Antibody mutations at the surface of a Rhodobacterales carrier domain

An antibody approaching this site on a carrier domain-containing protein from Rhodobacterales meets two kinds of chemistry side by side: exposed hydrophobic side chains, which are favorable to bury, and carboxylates, which are costly to take out of water. The effects described here, structures and outcomes alike, are computed predictions and may not reflect real binding.

The target sequence is: MPENTVSDQAMRAFLRSSVARIAKRPVEEIDDETPIQDYGLTSLEVVILSGSLEDEFGLEIDPALVFEFRTIDLVCERLAGDRG

The starting antibody Fv, with each chain numbered sequentially, is: VH: EVQLVQSGAEVKKPGESLNISCKASGYIRTRLYIAWVRQLPGKGLEWMGIITVNSSDTRYSPSFQGQVTISADKSISTAYLQWRSLKASDSAVYYCARFKRSYVRFDLWGRGTLVTVSS VL: QSVLTQPPSVSGAPGQRVTISCAGSSSNTGGIEFFYWYQQLPGTAPKLLIYGDDQRPSGVPDRFSGSKSGTSASLAITGLQAEDEADYYCQSLKVSSSITSVFGTGTKVTVL

Here is the predicted structure of the unmutated complex.
Amino acid sequence: MPENTVSDQAMRAFLRSSVARIAKRPVEEIDDETPIQDYGLTSLEVVILSGSLEDEFGLEIDPALVFEFRTIDLVCERLAGDRG
Amino acid sequence: EVQLVQSGAEVKKPGESLNISCKASGYIRTRLYIAWVRQLPGKGLEWMGIITVNSSDTRYSPSFQGQVTISADKSISTAYLQWRSLKASDSAVYYCARFKRSYVRFDLWGRGTLVTVSS
Amino acid sequence: QSVLTQPPSVSGAPGQRVTISCAGSSSNTGGIEFFYWYQQLPGTAPKLLIYGDDQRPSGVPDRFSGSKSGTSASLAITGLQAEDEADYYCQSLKVSSSITSVFGTGTKVTVL
């Protein structure tokens, strides 16, 4: 499914860049398998991240999803399931 | 610039219905979350509930569940607070406020609507 | 059934520090809980001073600071000025798939 694959890569790229911006790190240091909070984001910043994702992609995002699934990879897998 | 514009002051009698409005003017690209807050004369702020204008999904404070109706018309970016039968104890200022999820705060407030219910 | 209790009033002389407590009950209804502080002048809408426990929006002087301890929050005002005479409200906000909130009982700050 090329459209779904491209949308998934766009979401991963957005999350990497957003985490990098919030954590004040080069985007090259952000990988999809490291827990997002290991980059030093506070709980507030994680909730901001989920809201930014909602704003960018028009999805309704429960911020608890980021805390529960913890990594960019797992969050994106969970949201791919919701996009169906 | 986005502003919240509330309908004008109301003077009503007990038993009358009322519908007051909160319109988000300006360009809105994201989901619109509007909360209603009551302030009784000389008293503090009270959370009444919040609506997602886009979906009409609504969450009420337990104290206000069944006491008022919060609704929305997404085509005009407007939220409503409605009473079927007003009581004198409903006399208050009613504020609306926009919640911005990417900022995790209420970043815009209306000026308030004064509702006076007297016999 | 959350309740946020604030002292009804606090006072201080110009230049002094005052603190306002916001005592929450141990109601754990889910979601991530953050505390907010608002200043309200008579006849006006509340103005946000502190969000996310301890963050200041742009334009709020750094003499306002917030903190959180467990289910309770505190606002400190240093260098108290006459214009700080106002009502102050804490708010707790729980963010999940939905948003729920409660306001504190309010504190009147008097500048002596």

At the outset, heavy-chain V104 and light-chain F34 lie over target L44 and V47. Further along that helix, heavy-chain R101 and K100 form salt bridges with target E54 and D55, respectively. Each mutant is compared with the parent, meaning the best design so far.

Light-chain S96E, in CDR-L3, is predicted to be a neutral change. Serine and glutamate both only graze target D62 and P63, so the added charge seems to have little to act on. The parent stays as it is.

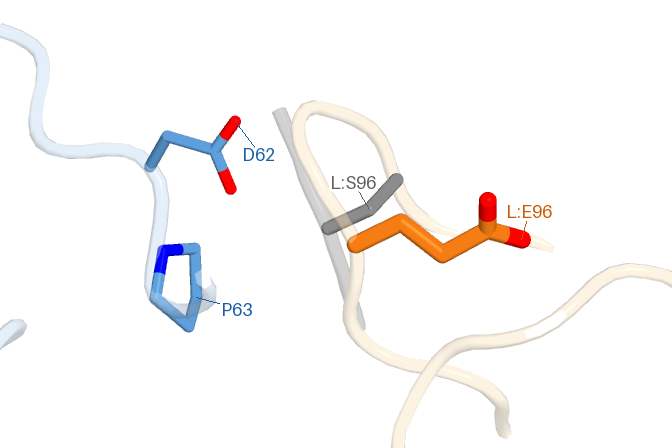
Light-chain S96E beside target D62 and P63, with the old side chain gray, the new one orange and target residues blue. Throughout, dashed lines are the polar contacts of just the one model drawn; only those that persist from model to model count as bonds in the text.

The predicted effect of light-chain V95A is improved engagement of the target. Valine brushes target V47 and P63, and alanine brushes only P63. These marginal contacts do not explain the gain, but the mutant becomes the parent.

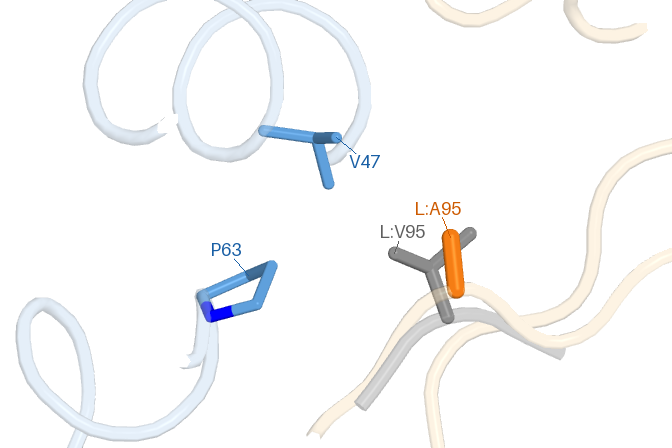
Light-chain V95A near target V47 and P63.

The mutant combining heavy-chain V104N and light-chain A95V is expected to bind less strongly and is dropped. Asparagine, in CDR-H3, keeps target L44 and I48 but loses V47, while the restored light-chain valine rests against target P63. An amide is a poor chemical match for this hydrophobic patch, although undoing the alanine could account for the loss by itself.

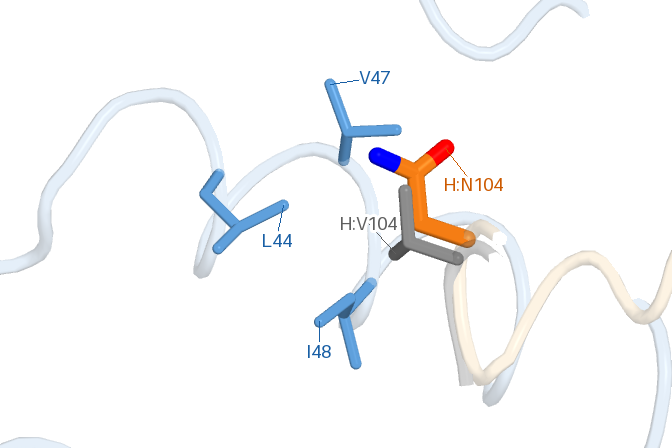
Heavy-chain V104N with target L44, V47 and I48.

The heavy-chain R101L mutant is predicted to gain affinity and is carried forward. This CDR-H3 position gives up its salt bridge to target E54, keeps its contact with G51, and now meets S50 and P63 as well. Heavy-chain R31 takes over the salt bridge, and light-chain I99 settles against target P63. The likely benefit is extra nonpolar contact without leaving the carboxylate unpaired.

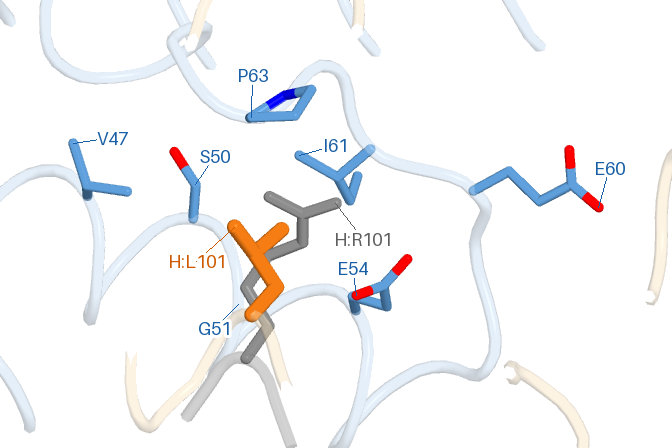
Heavy-chain R101L among target S50, G51, E54 and P63.

Light-chain F34I, modelled against the target, gives a large loss in affinity. The CDR-L1 phenylalanine spans target S43, L44 and V47, whereas isoleucine reaches only L44. Hydrophobicity alone apparently cannot replace the breadth of the ring, and the parent keeps it.

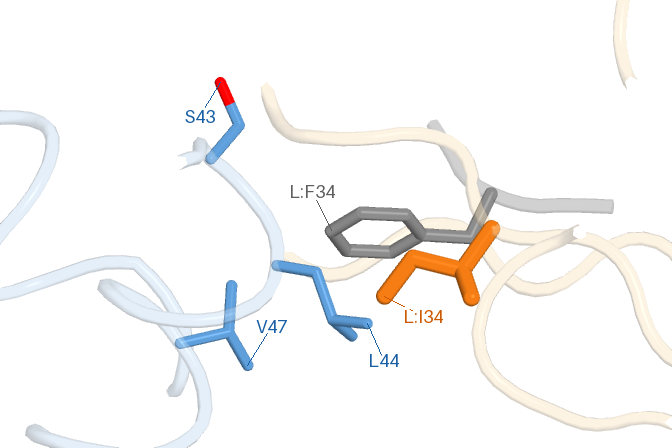
Light-chain F34I with target S43, L44 and V47.

Following heavy-chain S55N and light-chain I32L, S96Q and S97R, the complex shows improved predicted binding. Heavy-chain N55 hydrogen bonds to target E60, which serine hardly reached. Light-chain L32 extends the isoleucine's contact with target F67 to V47 and A64. Light-chain Q96 trades a backbone hydrogen bond with target A64 for packing there and a hydrogen bond to E68, and the backbone of light-chain R97 bonds to target D62. Any of these could contribute, and all four mutations enter the parent.

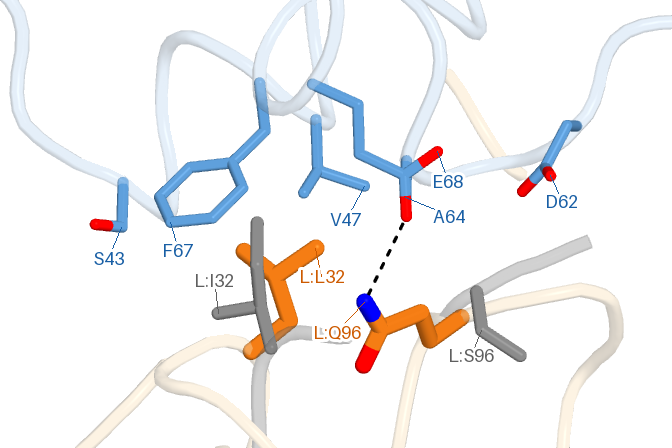
Light-chain I32L and S96Q near target V47, A64, F67 and E68.

Heavy-chain K100H is predicted to make a worse binder, so lysine stays. Its salt bridge with target D55 gives way to a glancing contact. Histidine is shorter and mostly uncharged at neutral pH, which probably leaves the aspartate less well compensated.

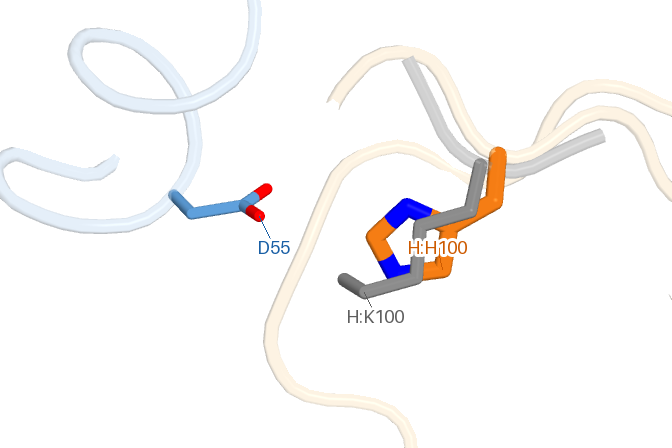
Heavy-chain K100H beside target D55.

With light-chain F34D, computed engagement falls far below that of the parent, and the mutation is discarded. Aspartate loses target S43 and V47 and scarcely reaches L44, while heavy-chain Y33 loses its hold on target E54. As with isoleucine, the missing ring is the likely cause, here perhaps compounded by a charge beside hydrophobic side chains.

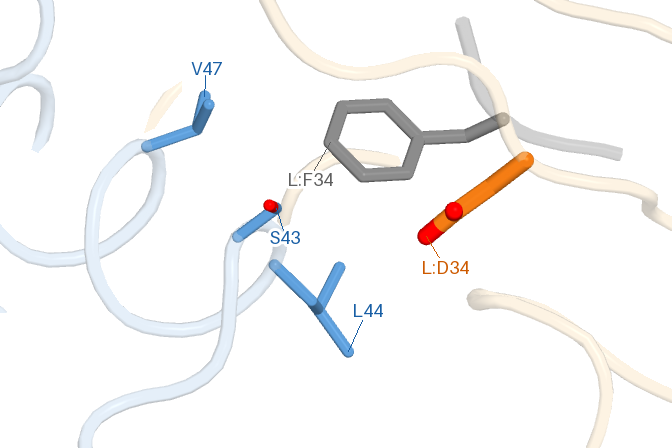
Light-chain F34D with target S43, L44 and V47.

The light-chain G52D mutant is expected to bind less strongly, so glycine remains in CDR-L2. Aspartate presses against target L44, which glycine only skimmed. Shielding a carboxylate from water with a leucine plausibly costs more than the contact returns, even though light-chain R97 gains a salt bridge to target D62.

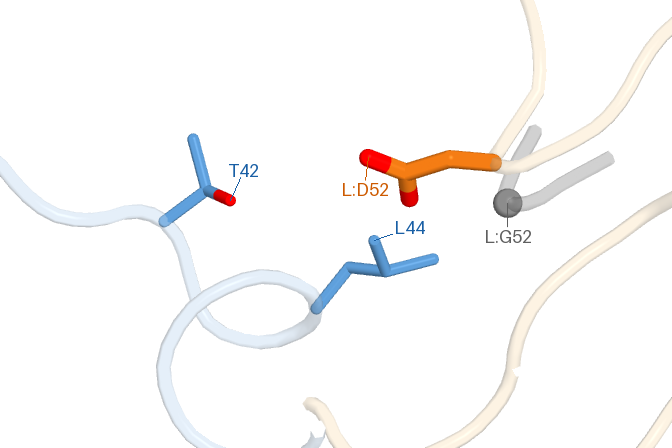
Light-chain G52D near target T42 and L44.

The mutant with heavy-chain S102G and light-chain Y51W is predicted to lose a great deal of affinity and is set aside. Serine lies against target G51 and hydrogen bonds to D55; glycine instead bonds through its backbone to target S50 and G51. In the light-chain framework, tryptophan replaces the tyrosine's packing against target L44 with faint contacts to L44, V47 and I48. The whole pose shifts, and the loss cannot be assigned to either mutation alone.

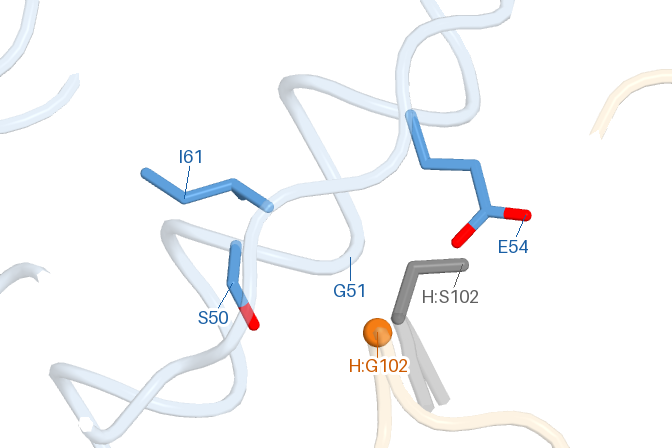
Heavy-chain S102G near target S50, G51, E54 and I61, with the old binder laid onto the new pose.

Heavy-chain S102V together with V104L, modelled against the target, gives a large loss in affinity. Heavy-chain V102 contacts target G51 and S52 but has no hydroxyl to offer D55. Heavy-chain L104 keeps target L44 and loses V47 and I48. Either the missing hydrogen bond or the poorer fit could be responsible, and neither mutation is kept.

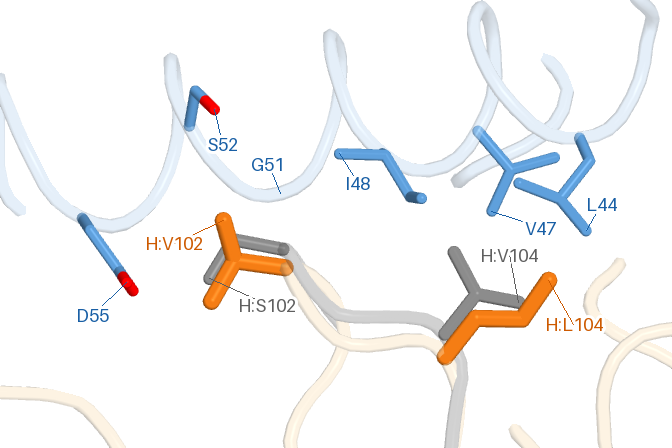
Heavy-chain S102V and V104L along target L44, V47, I48, G51, S52 and D55.

Following light-chain Y51R, predicted binding is about unchanged, and the parent retains tyrosine. Arginine makes only light contact with target L44 and I48. This suggests that the tyrosine's packing against target L44 is dispensable.

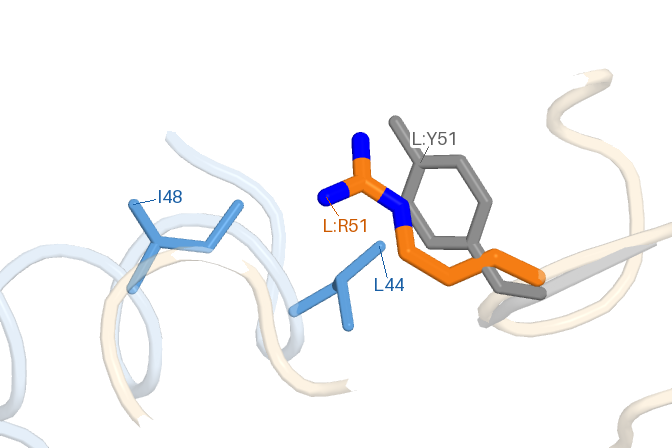
Light-chain Y51R beside target L44 and I48.

Heavy-chain L101R and V104N with light-chain L32I and A95V are predicted to make a worse binder, and none is kept. Arginine recovers the salt bridge to target E54 but loses the leucine's contacts with G51 and P63. Asparagine again loses target V47, isoleucine loses target A64, and light-chain V95 remains marginal. Two of these mutations reverse earlier individual gains, so the result says little about the other two.

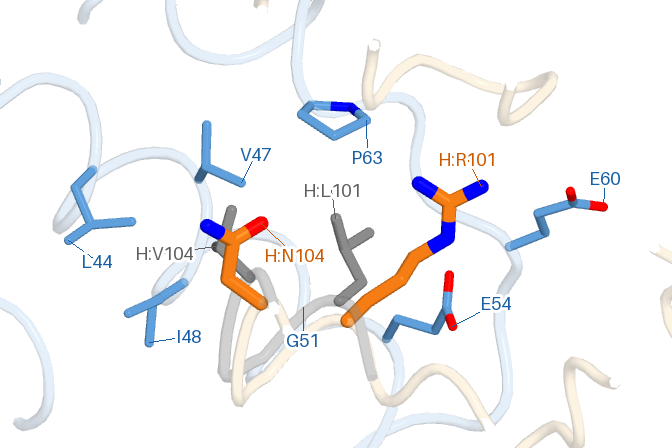
Heavy-chain L101R and V104N among target L44, V47, I48, G51, E54 and P63.

The computed effect of heavy-chain Y33R and N55G is improved engagement, and this mutant becomes the parent. In CDR-H1, arginine replaces the tyrosine's hydrogen bond and packing at target E54 with a salt bridge, while glycine in CDR-H2 gives up the hydrogen bond to target E60. Heavy-chain R31 gains hydrogen bonds to the backbone of target G58 and L59. Charge pairing is an attractive explanation, though this mutant does not separate the two mutations.

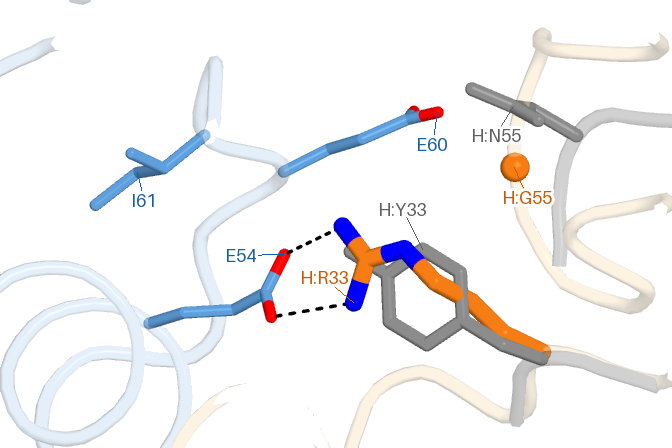
Heavy-chain Y33R and N55G with target E54, E60 and I61.

The mutant carrying heavy-chain G55N and V104L with light-chain A95V and R97P is expected to bind less strongly and is dropped. Asparagine does not recover its hydrogen bond to target E60. Leucine loses target V47, although light-chain V95 now sits against target V47 and P63. Proline, which has no backbone NH, loses the hydrogen bond to target D62. The cost may be shared among these changes.

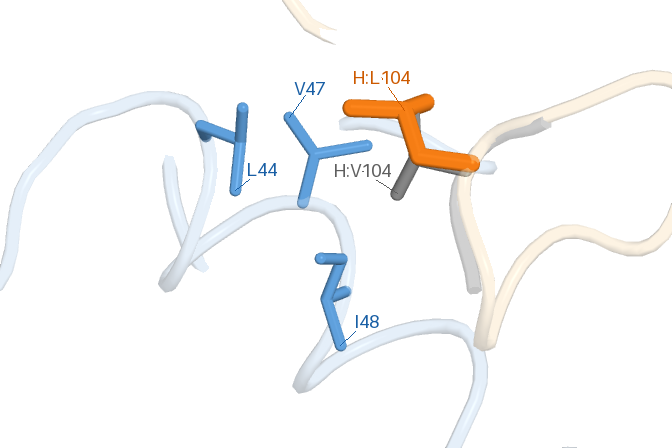
Heavy-chain V104L with target L44, V47 and I48.

The heavy-chain R33Y mutant is predicted to lose affinity, so arginine stays. Tyrosine returns to hydrogen bonding and packing at target E54. Heavy-chain R31 picks up the salt bridge but gives up its bond to target G58 and its packing against L59. This reversal isolates the value of heavy-chain R33, which may pair with the glutamate while freeing its neighbor for the target loop.

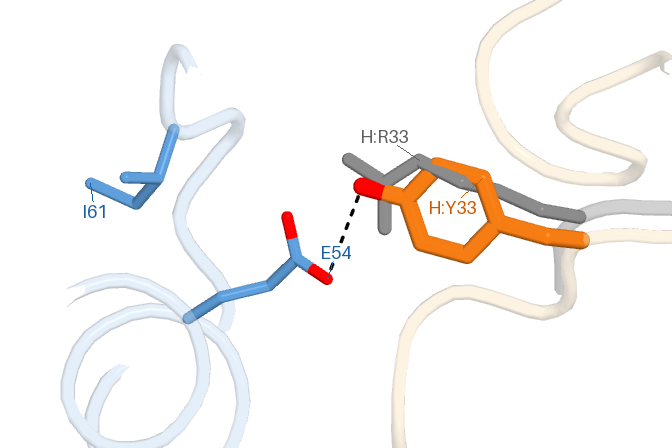
Heavy-chain R33Y beside target E54 and I61.

The best design overall carries heavy-chain Y33R, S55G and R101L with light-chain I32L, V95A, S96Q and S97R. It is predicted to be a far better binder than the start, and its interface is modelled with confidence.

Its sequence is: VH: EVQLVQSGAEVKKPGESLNISCKASGYIRTRLRIAWVRQLPGKGLEWMGIITVNGSDTRYSPSFQGQVTISADKSISTAYLQWRSLKASDSAVYYCARFKLSYVRFDLWGRGTLVTVSS VL: QSVLTQPPSVSGAPGQRVTISCAGSSSNTGGLEFFYWYQQLPGTAPKLLIYGDDQRPSGVPDRFSGSKSGTSASLAITGLQAEDEADYYCQSLKAQRSITSVFGTGTKVTVL

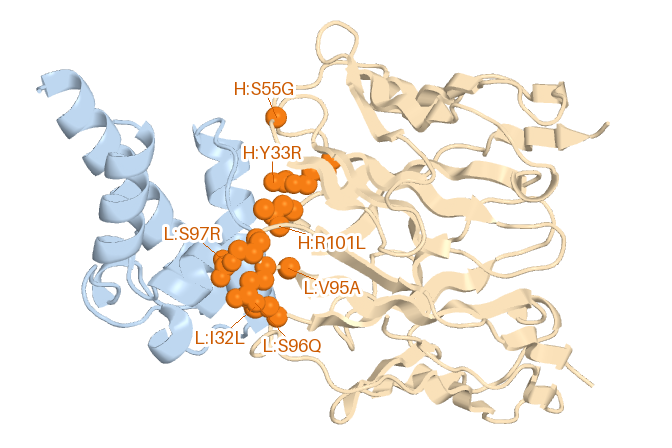
The whole final complex, with the target pale blue, the binder pale orange and side chains that differ from the start as orange spheres.

Over the hydrophobic part of this target, the predictions favor nonpolar side chains of particular shapes: an aromatic ring at light-chain 34 for target S43, L44 and V47, leucine at heavy-chain 101 for target G51 and P63, and a small alanine at light-chain 95. Heavy-chain V104 covers target L44, V47 and I48, and light-chain L32 reaches target A64 and F67, though neither position was varied alone.

Along the acidic part, they favor arginine at heavy-chain 33 for target E54 and lysine at heavy-chain 100 for target D55, with heavy-chain R31 engaging the adjacent loop. Hydrogen bonds from heavy-chain S102 to target D55 and from light-chain Q96 to target E68 fit this picture, but are supported only by combined mutations. The predictions argue against replacing the light-chain F34 ring with a smaller side chain, placing a carboxylate against target L44, or removing the positive charge at heavy-chain 33 or 100.